# A nanobody against an ArsR-type helix-turn-helix protein

The starting design is a nanobody of 118 residues with no reliably predicted position on its target, an HTH arsR-type domain-containing protein from unclassified Candidatus Omnitrophota. All structures and outcomes described here are computed rather than measured, and real binding may differ.

Target sequence: MTNQIYLIKTAFLKALAHPTRLQILEILCRGESSVGQFAQVLGVDQPTVSRHLGILKQGGVVAARQEGLSVLYKIQNEAMTEFLQKLTELLKRKLQVDQEILKGVEK

Starting nanobody: QVQLVESGGGLVQPGGSLRLSCAASGFTLSDYYVNWYRQVPGQGLEWVTSIISEDLTNYADSVKGRFTVSRDNPKSTVSLQMNSLKPEDTGVYYCMAATFKGGGNEHWGQGTQVTVSS

The two are predicted to dock like this:
Amino acid sequence: MTNQIYLIKTAFLKALAHPTRLQILEILCRGESSVGQFAQVLGVDQPTVSRHLGILKQGGVVAARQEGLSVLYKIQNEAMTEFLQKLTELLKRKLQVDQEILKGVEK
Amino acid sequence: QVQLVESGGGLVQPGGSLRLSCAASGFTLSDYYVNWYRQVPGQGLEWVTSIISEDLTNYADSVKGRFTVSRDNPKSTVSLQMNSLKPEDTGVYYCMAATFKGGGNEHWGQGTQVTVSS
């Protein structure tokens, strides 16, 4: 049945569907990171970071390992990096269509 | 020789603007995230903003909407545009560059003084 696969796809997408979780994933594409590093660079408290990492881990998106006294997180499947890049490409094309004006952004 | 150097500090009136620069030499800045911190008189070191990539930036609540961080990887610089400055923004501003690939690789600048006073 194809209905089962769409439920699985939906659950996976729901695990990604939060600004903080997308930012966590972008950081993890650059290297393994701890709750403390995420909090420092995202400006979000550690309990909130831990909750989002838990959601990503439950969804099979990230994995955790112990290193000394720290817990380090990494992307479970390296295909995620390409997925996030393609998502950005799609959004850039959409934004070009929707974009009205260059509003003082100089490039 | 690895170095970070801040510049652009100075004296400005309340409501004014300053643009700080953080120039890197001796390493590839594009592999690093950059934080700005400030040492405010009578307070400890305060995180101001982070830039991980040109699209991933974050700000302390006290500066949101007034400060904008940006990076120019070909020029190995990070800039902090500070608008609508308040006396509370007075302090020594430091840039710090670090990677997500292991600890102990933090590079710090010497700091640049920002004074907001009438």

Residues are numbered sequentially along each chain, not by an antibody scheme. Every change is made in the binder, whose three variable loops are CDR1, CDR2 and CDR3. Each mutant is built from, and compared with, the best design so far, called the parent.

## CDR3 and the neighbouring loops

Phe100Ala cuts an aromatic side chain in CDR3, whose partners are as yet undefined, down to a methyl group. Introducing it is predicted to lower binding to the target. The mutant has no settled placement either, so no particular lost contact can be blamed.

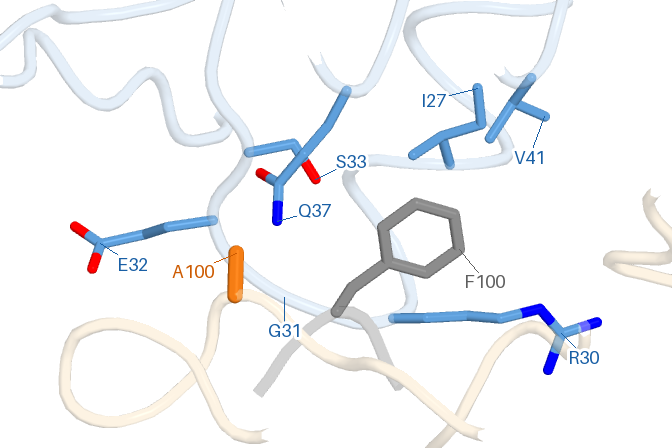
Phe100Ala, with the old side chain in gray, the new one in orange, and target residues including Ile27, Arg30, Gln37 and Val41 in blue. In every panel, a dashed line is a polar contact in that particular model; the discussion ignores those that don't recur across predictions.

Ser53Arg and Phe100Leu together add a positive charge to CDR2 and replace the CDR3 ring with a branched hydrocarbon. Neither original residue has known contacts. The likely effect of the pair is that modelled binding gets weaker. The complex remains ill defined, and this mutant cannot separate the two changes.

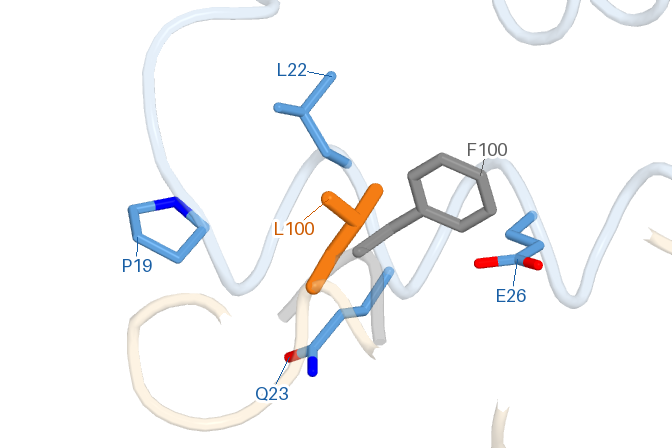
Phe100Leu near target Pro19, Leu22, Gln23 and Glu26, with the parent laid onto the mutant's pose.

Leu56Tyr puts a hydroxyl-bearing ring in place of a CDR2 leucine with no established partner. Once it is introduced, the predicted interaction weakens. No dependable arrangement emerges to explain why.

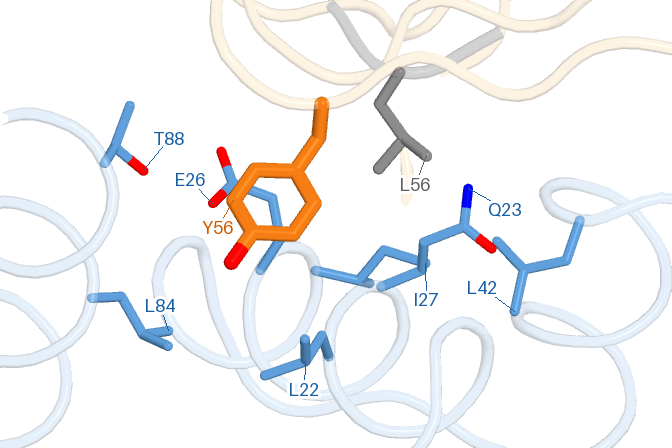
Leu56Tyr among target residues including Gln23, Glu26, Ile27 and Leu42.

Phe100Leu now comes alone, keeping the position hydrophobic while removing its flat ring. Introducing it is expected to lower binding, and the docking stays uncertain. The leucine is therefore unfavourable even without Ser53Arg, whose own effect remains unknown.

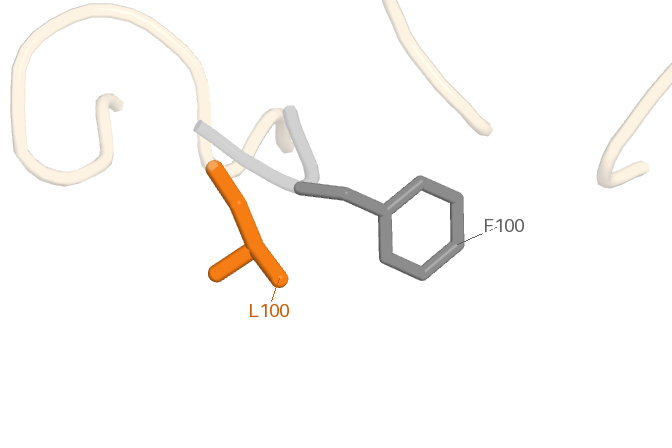
Phe100Leu with the parent laid onto the mutant's pose and no target residue near enough to draw.

Tyr33Leu removes both a ring and a hydroxyl from CDR1, where contacts are likewise unresolved. The likely effect is that computed binding gets weaker. Either feature might matter, but the mutant offers no trustworthy interface to distinguish them.

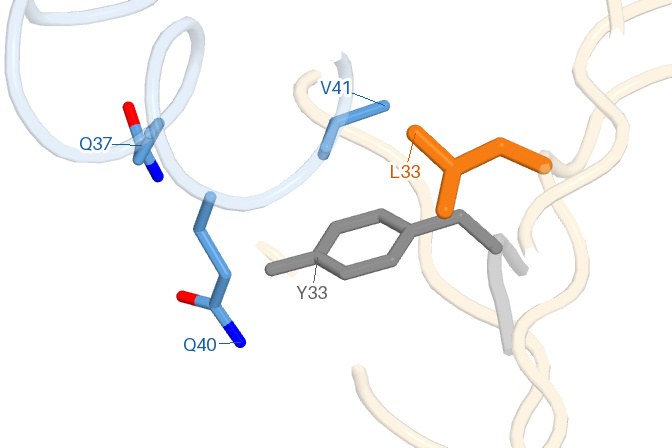
Tyr33Leu beside target Gln37, Gln40 and Val41.

Asn58Asp and Phe100Tyr turn a CDR2 amide into an acid and add a hydroxyl to the CDR3 ring, both at sites without assigned partners. Once they are introduced, the modelled interaction weakens. The binder's position is still unclear, and either change could be responsible.

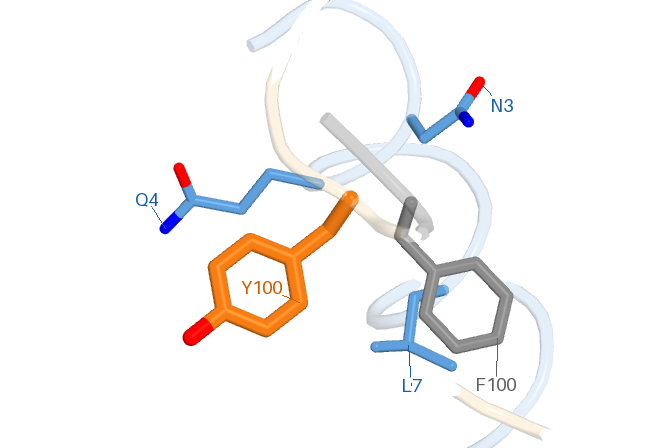
Phe100Tyr near target Asn3, Gln4 and Leu7, with the parent laid onto the mutant's pose.

Phe100Val exchanges the same ring for a short, branched side chain. Introducing it is predicted to lower binding. No contacts can be assigned, although the valine and leucine results together suggest that hydrophobicity alone is insufficient here.

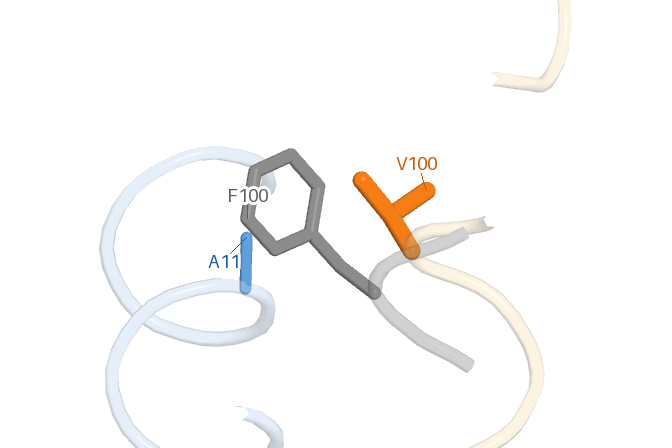
Phe100Val near target Ala11, with the parent laid onto the mutant's pose.

Phe100Tyr by itself preserves the ring and makes its tip polar. The likely effect is weaker predicted binding, again without a defined complex. The hydroxyl thus appears to carry a cost even in the absence of Asn58Asp.

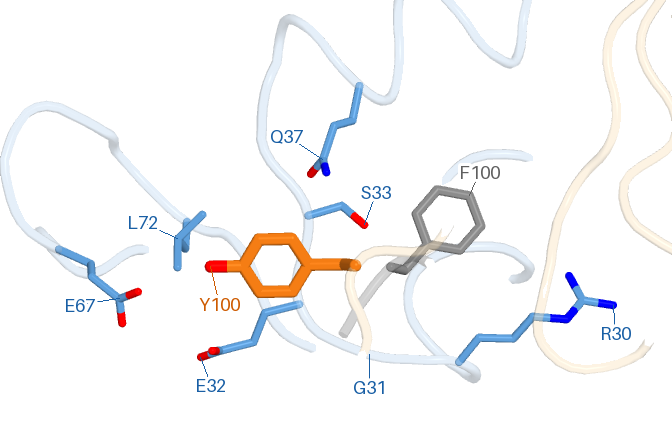
Phe100Tyr with target residues including Arg30, Ser33 and Gln37.

Phe100Gln substitutes a flexible, polar amide for the ring. Once it is introduced, the computed interaction weakens, with no reliable contacts to account for the loss. The starting design remains the parent.

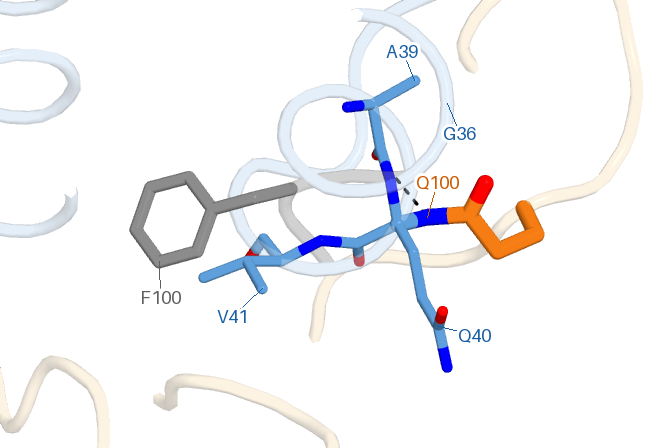
Phe100Gln near target Gly36, Ala39, Gln40 and Val41, with the parent laid onto the mutant's pose.

## Positions 56 and 58 of CDR2

Leu56Phe replaces the CDR2 leucine, still without defined partners, with a plain aromatic ring. Introducing it is predicted to raise binding, and this mutant becomes the parent. The binder now takes up a definite position, with Phe56 resting against target Gln23, Glu26, Ile27 and Leu42. The ring plausibly covers the two hydrophobic side chains and the carbon stems of the polar ones. Tyrosine's earlier result suggests that a hydroxyl is poorly accommodated in this setting.

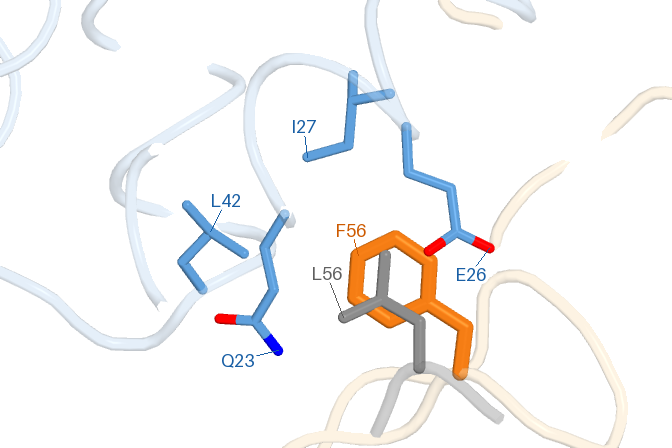
Leu56Phe with target Gln23, Glu26, Ile27 and Leu42.

Asn58Tyr enlarges a nearby residue that hydrogen-bonds to target Gln23. The likely effect is that modelled binding gets stronger, and the change is carried forward. Tyr58 lies against target Gln23, Val41 and Leu42 and forms a hydrogen bond with Glu26. Tyrosine probably suits this spot because it can cover a nonpolar patch while reaching an acid at its edge.

The surrounding interface also adjusts. Binder Tyr33 gains contact with target Gln40, binder Tyr37 loses its hydrogen bond to that residue, and Phe56 no longer touches target Gln23 or Ile27.

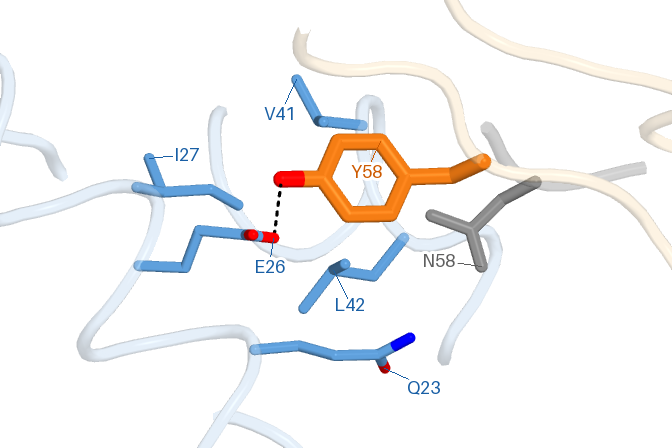
Asn58Tyr with target Gln23, Glu26, Ile27, Val41 and Leu42.

## The CDR3 backbone and the base of CDR2

Thr99Ser removes a methyl group from a CDR3 residue whose backbone hydrogen-bonds to target Gln37. Once it is introduced, the predicted interaction weakens sharply, and the binder loses its defined placement. The contacts do not explain this, since serine offers the same backbone. Threonine's branched side chain may help hold the loop in shape.

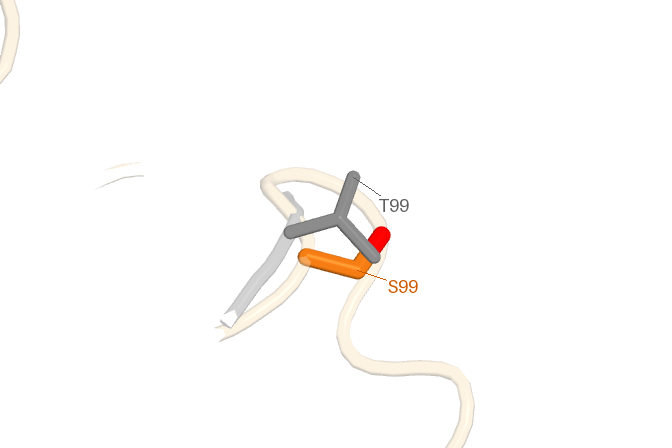
Thr99Ser laid onto the parent's pose, with no target residue near enough to draw.

Phe100Pro alters a residue that now sets its ring against target Ile27, Gln37 and Val41 and bonds to Gln37 through its backbone. Introducing it is expected to lower binding greatly, and no clear complex remains. Proline lacks both the aromatic surface and a backbone NH, and it restricts the loop's geometry, so it may disrupt packing and hydrogen bonding together.

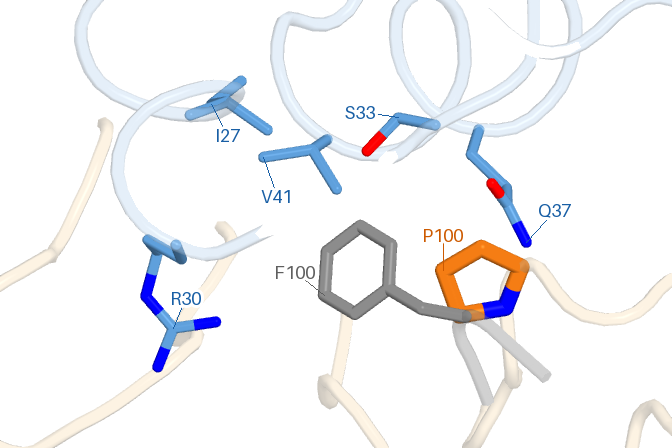
Phe100Pro laid onto the parent's pose, beside target Ile27, Arg30, Ser33, Gln37 and Val41.

Ser50Arg places a long, charged side chain at the base of CDR2, where serine touches target Val41 and hydrogen-bonds to its backbone. The likely effect is that computed binding gets far weaker. The mutant cannot be placed with confidence. A serine reaching the target's main chain implies a close approach, which probably leaves too little room for arginine.

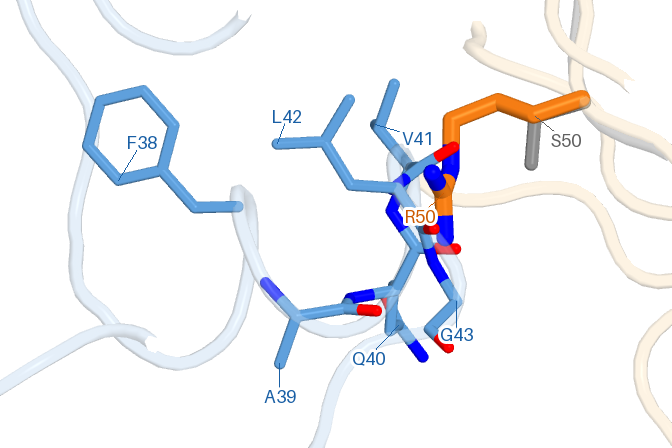
Ser50Arg laid onto the parent's pose, beside the target stretch from Phe38 to Gly43.

Thr99Glu brings a negative charge to the residue whose backbone bonds to target Gln37. Once it is introduced, the modelled interaction weakens severely and the docking becomes uncertain. Glutamate and serine differ in size and charge, yet both lack threonine's branch next to the backbone, which fits a role in shaping the loop. The parent still carries only Leu56Phe and Asn58Tyr.

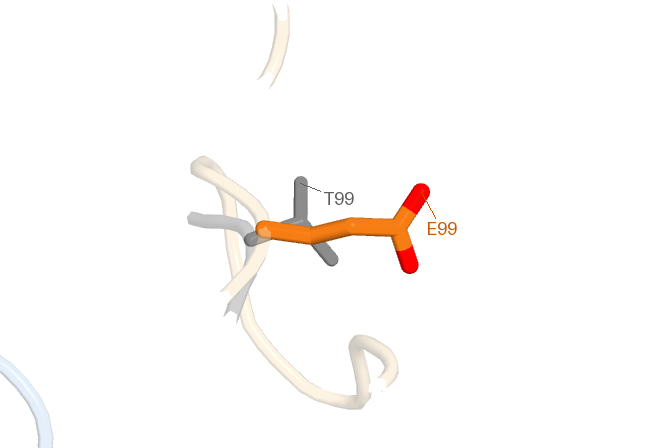
Thr99Glu, with no target residue near enough to draw.

## Side chains across CDR2 and CDR3

Phe56Leu and Gly103Ser restore the original CDR2 leucine and add a small polar side chain to CDR3. In the parent, Phe56 touches target Glu26, while Gly103 has no persistent partner. Introducing the pair is predicted to raise binding, and both changes pass into the new parent.

Leu56 keeps the contact with target Glu26, and Ser103 makes no lasting contact. Binder Tyr58 now reaches target Ile27, while binder Ile52 parts from target Arg30. A ring at position 56 may be dispensable once Tyr58 covers much of the same patch, or serine may steady CDR3. Neither change can be credited alone.

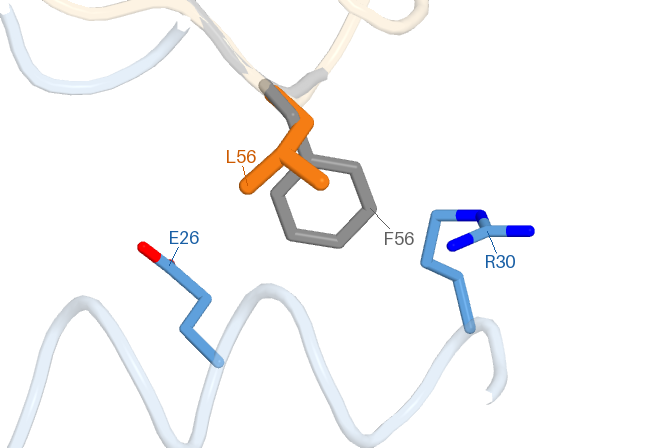
Phe56Leu beside target Glu26 and Arg30.

Phe100Tyr is made again in this parent, where Phe100 nestles among target Ile27, Arg30, Ser33, Gln37 and Val41 and keeps its backbone bond to Gln37. The likely effect is that predicted binding gets much weaker, with no dependable placement left. The site may have neither room nor a suitable hydrogen-bond partner for the added hydroxyl.

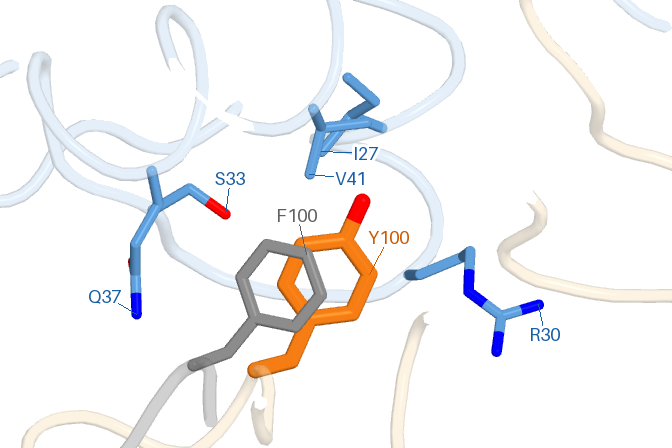
Phe100Tyr with target Ile27, Arg30, Ser33, Gln37 and Val41.

Tyr58Lys substitutes a flexible, positive side chain for the tyrosine that covers target Gln23, Ile27, Val41 and Leu42 and bonds to Glu26. Once it is introduced, the computed interaction weakens drastically and the complex loses definition. Lysine could in principle pair with the glutamate, but its slender chain probably cannot replace the ring's broad packing.

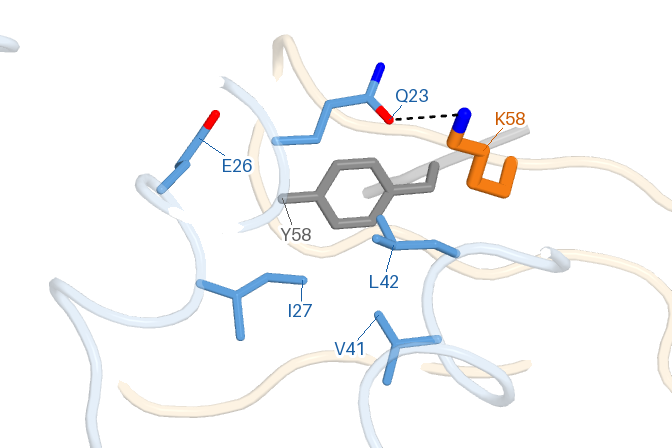
Tyr58Lys with target Gln23, Glu26, Ile27, Val41 and Leu42.

Phe100Leu puts an aliphatic side chain where the ring meets target Ile27, Arg30, Ser33, Gln37 and Val41. Introducing it is expected to lower binding greatly, and the parent is retained. The mutant has no reliable orientation. Leucine, also unfavourable in the starting design, seems to lack the reach and flat face that this site calls for.

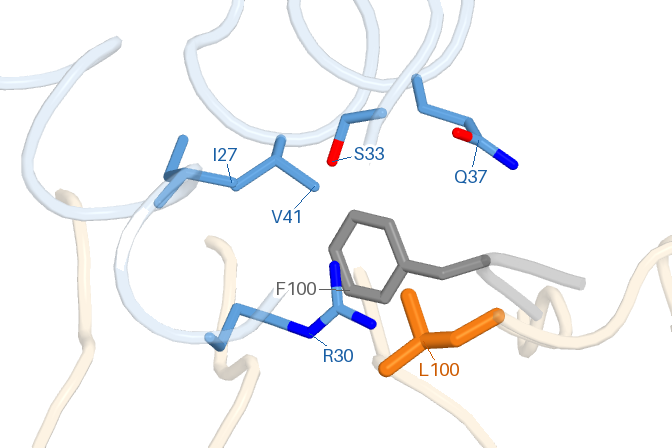
Phe100Leu laid onto the parent's pose, beside target Ile27, Arg30, Ser33, Gln37 and Val41.

## The interface as a whole

The best design is the parent produced by Phe56Leu and Gly103Ser. Because position 56 has returned to leucine, it differs from the start only by Asn58Tyr and Gly103Ser. Its predicted binding is far better than that of the starting design, although confidence in the modelled interface is only moderate.

Final nanobody: QVQLVESGGGLVQPGGSLRLSCAASGFTLSDYYVNWYRQVPGQGLEWVTSIISEDLTYYADSVKGRFTVSRDNPKSTVSLQMNSLKPEDTGVYYCMAATFKGSGNEHWGQGTQVTVSS

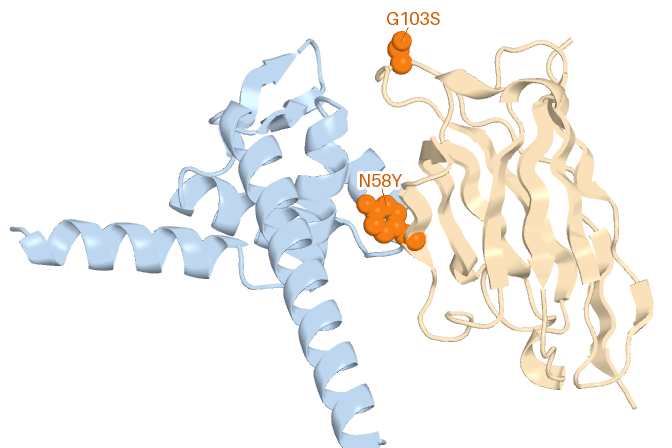
The whole final complex, with the target in pale blue, the binder in pale orange, and side chains that differ from the start as orange spheres.

The target presents a mostly helical surface on which hydrophobic Ile27, Val41 and Leu42 are bordered by polar Gln23, Glu26, Arg30, Gln37 and Gln40. The predictions favor covering it with two distinct aromatic residues: a tyrosine at binder position 58, which combines packing with a hydrogen bond to target Glu26, and a phenylalanine at position 100, which outperforms every replacement tried.

Around these rings, they favor a small serine at position 50, bonded to the backbone of target Gln40 and Val41, and a threonine at position 99. Position 56 depends on context, with phenylalanine helping in the starting design and leucine serving alongside Tyr58 and Ser103.

Binder Tyr33 and Glu106 hydrogen-bond to target Gln40, and binder Asn35 bonds to its backbone. Binder Ile52 meets target Ile27 and Val41, while framework Trp47 leans on target Leu42 and Gly43. Of these supporting residues only Tyr33 is varied, so the case for keeping the others rests on modelled contacts alone.

The predictions argue against shrinking the ring at position 100 or making it polar, trading Tyr58 for lysine, crowding position 50 with arginine, and disturbing CDR3 with proline at 100 or with serine or glutamate at 99.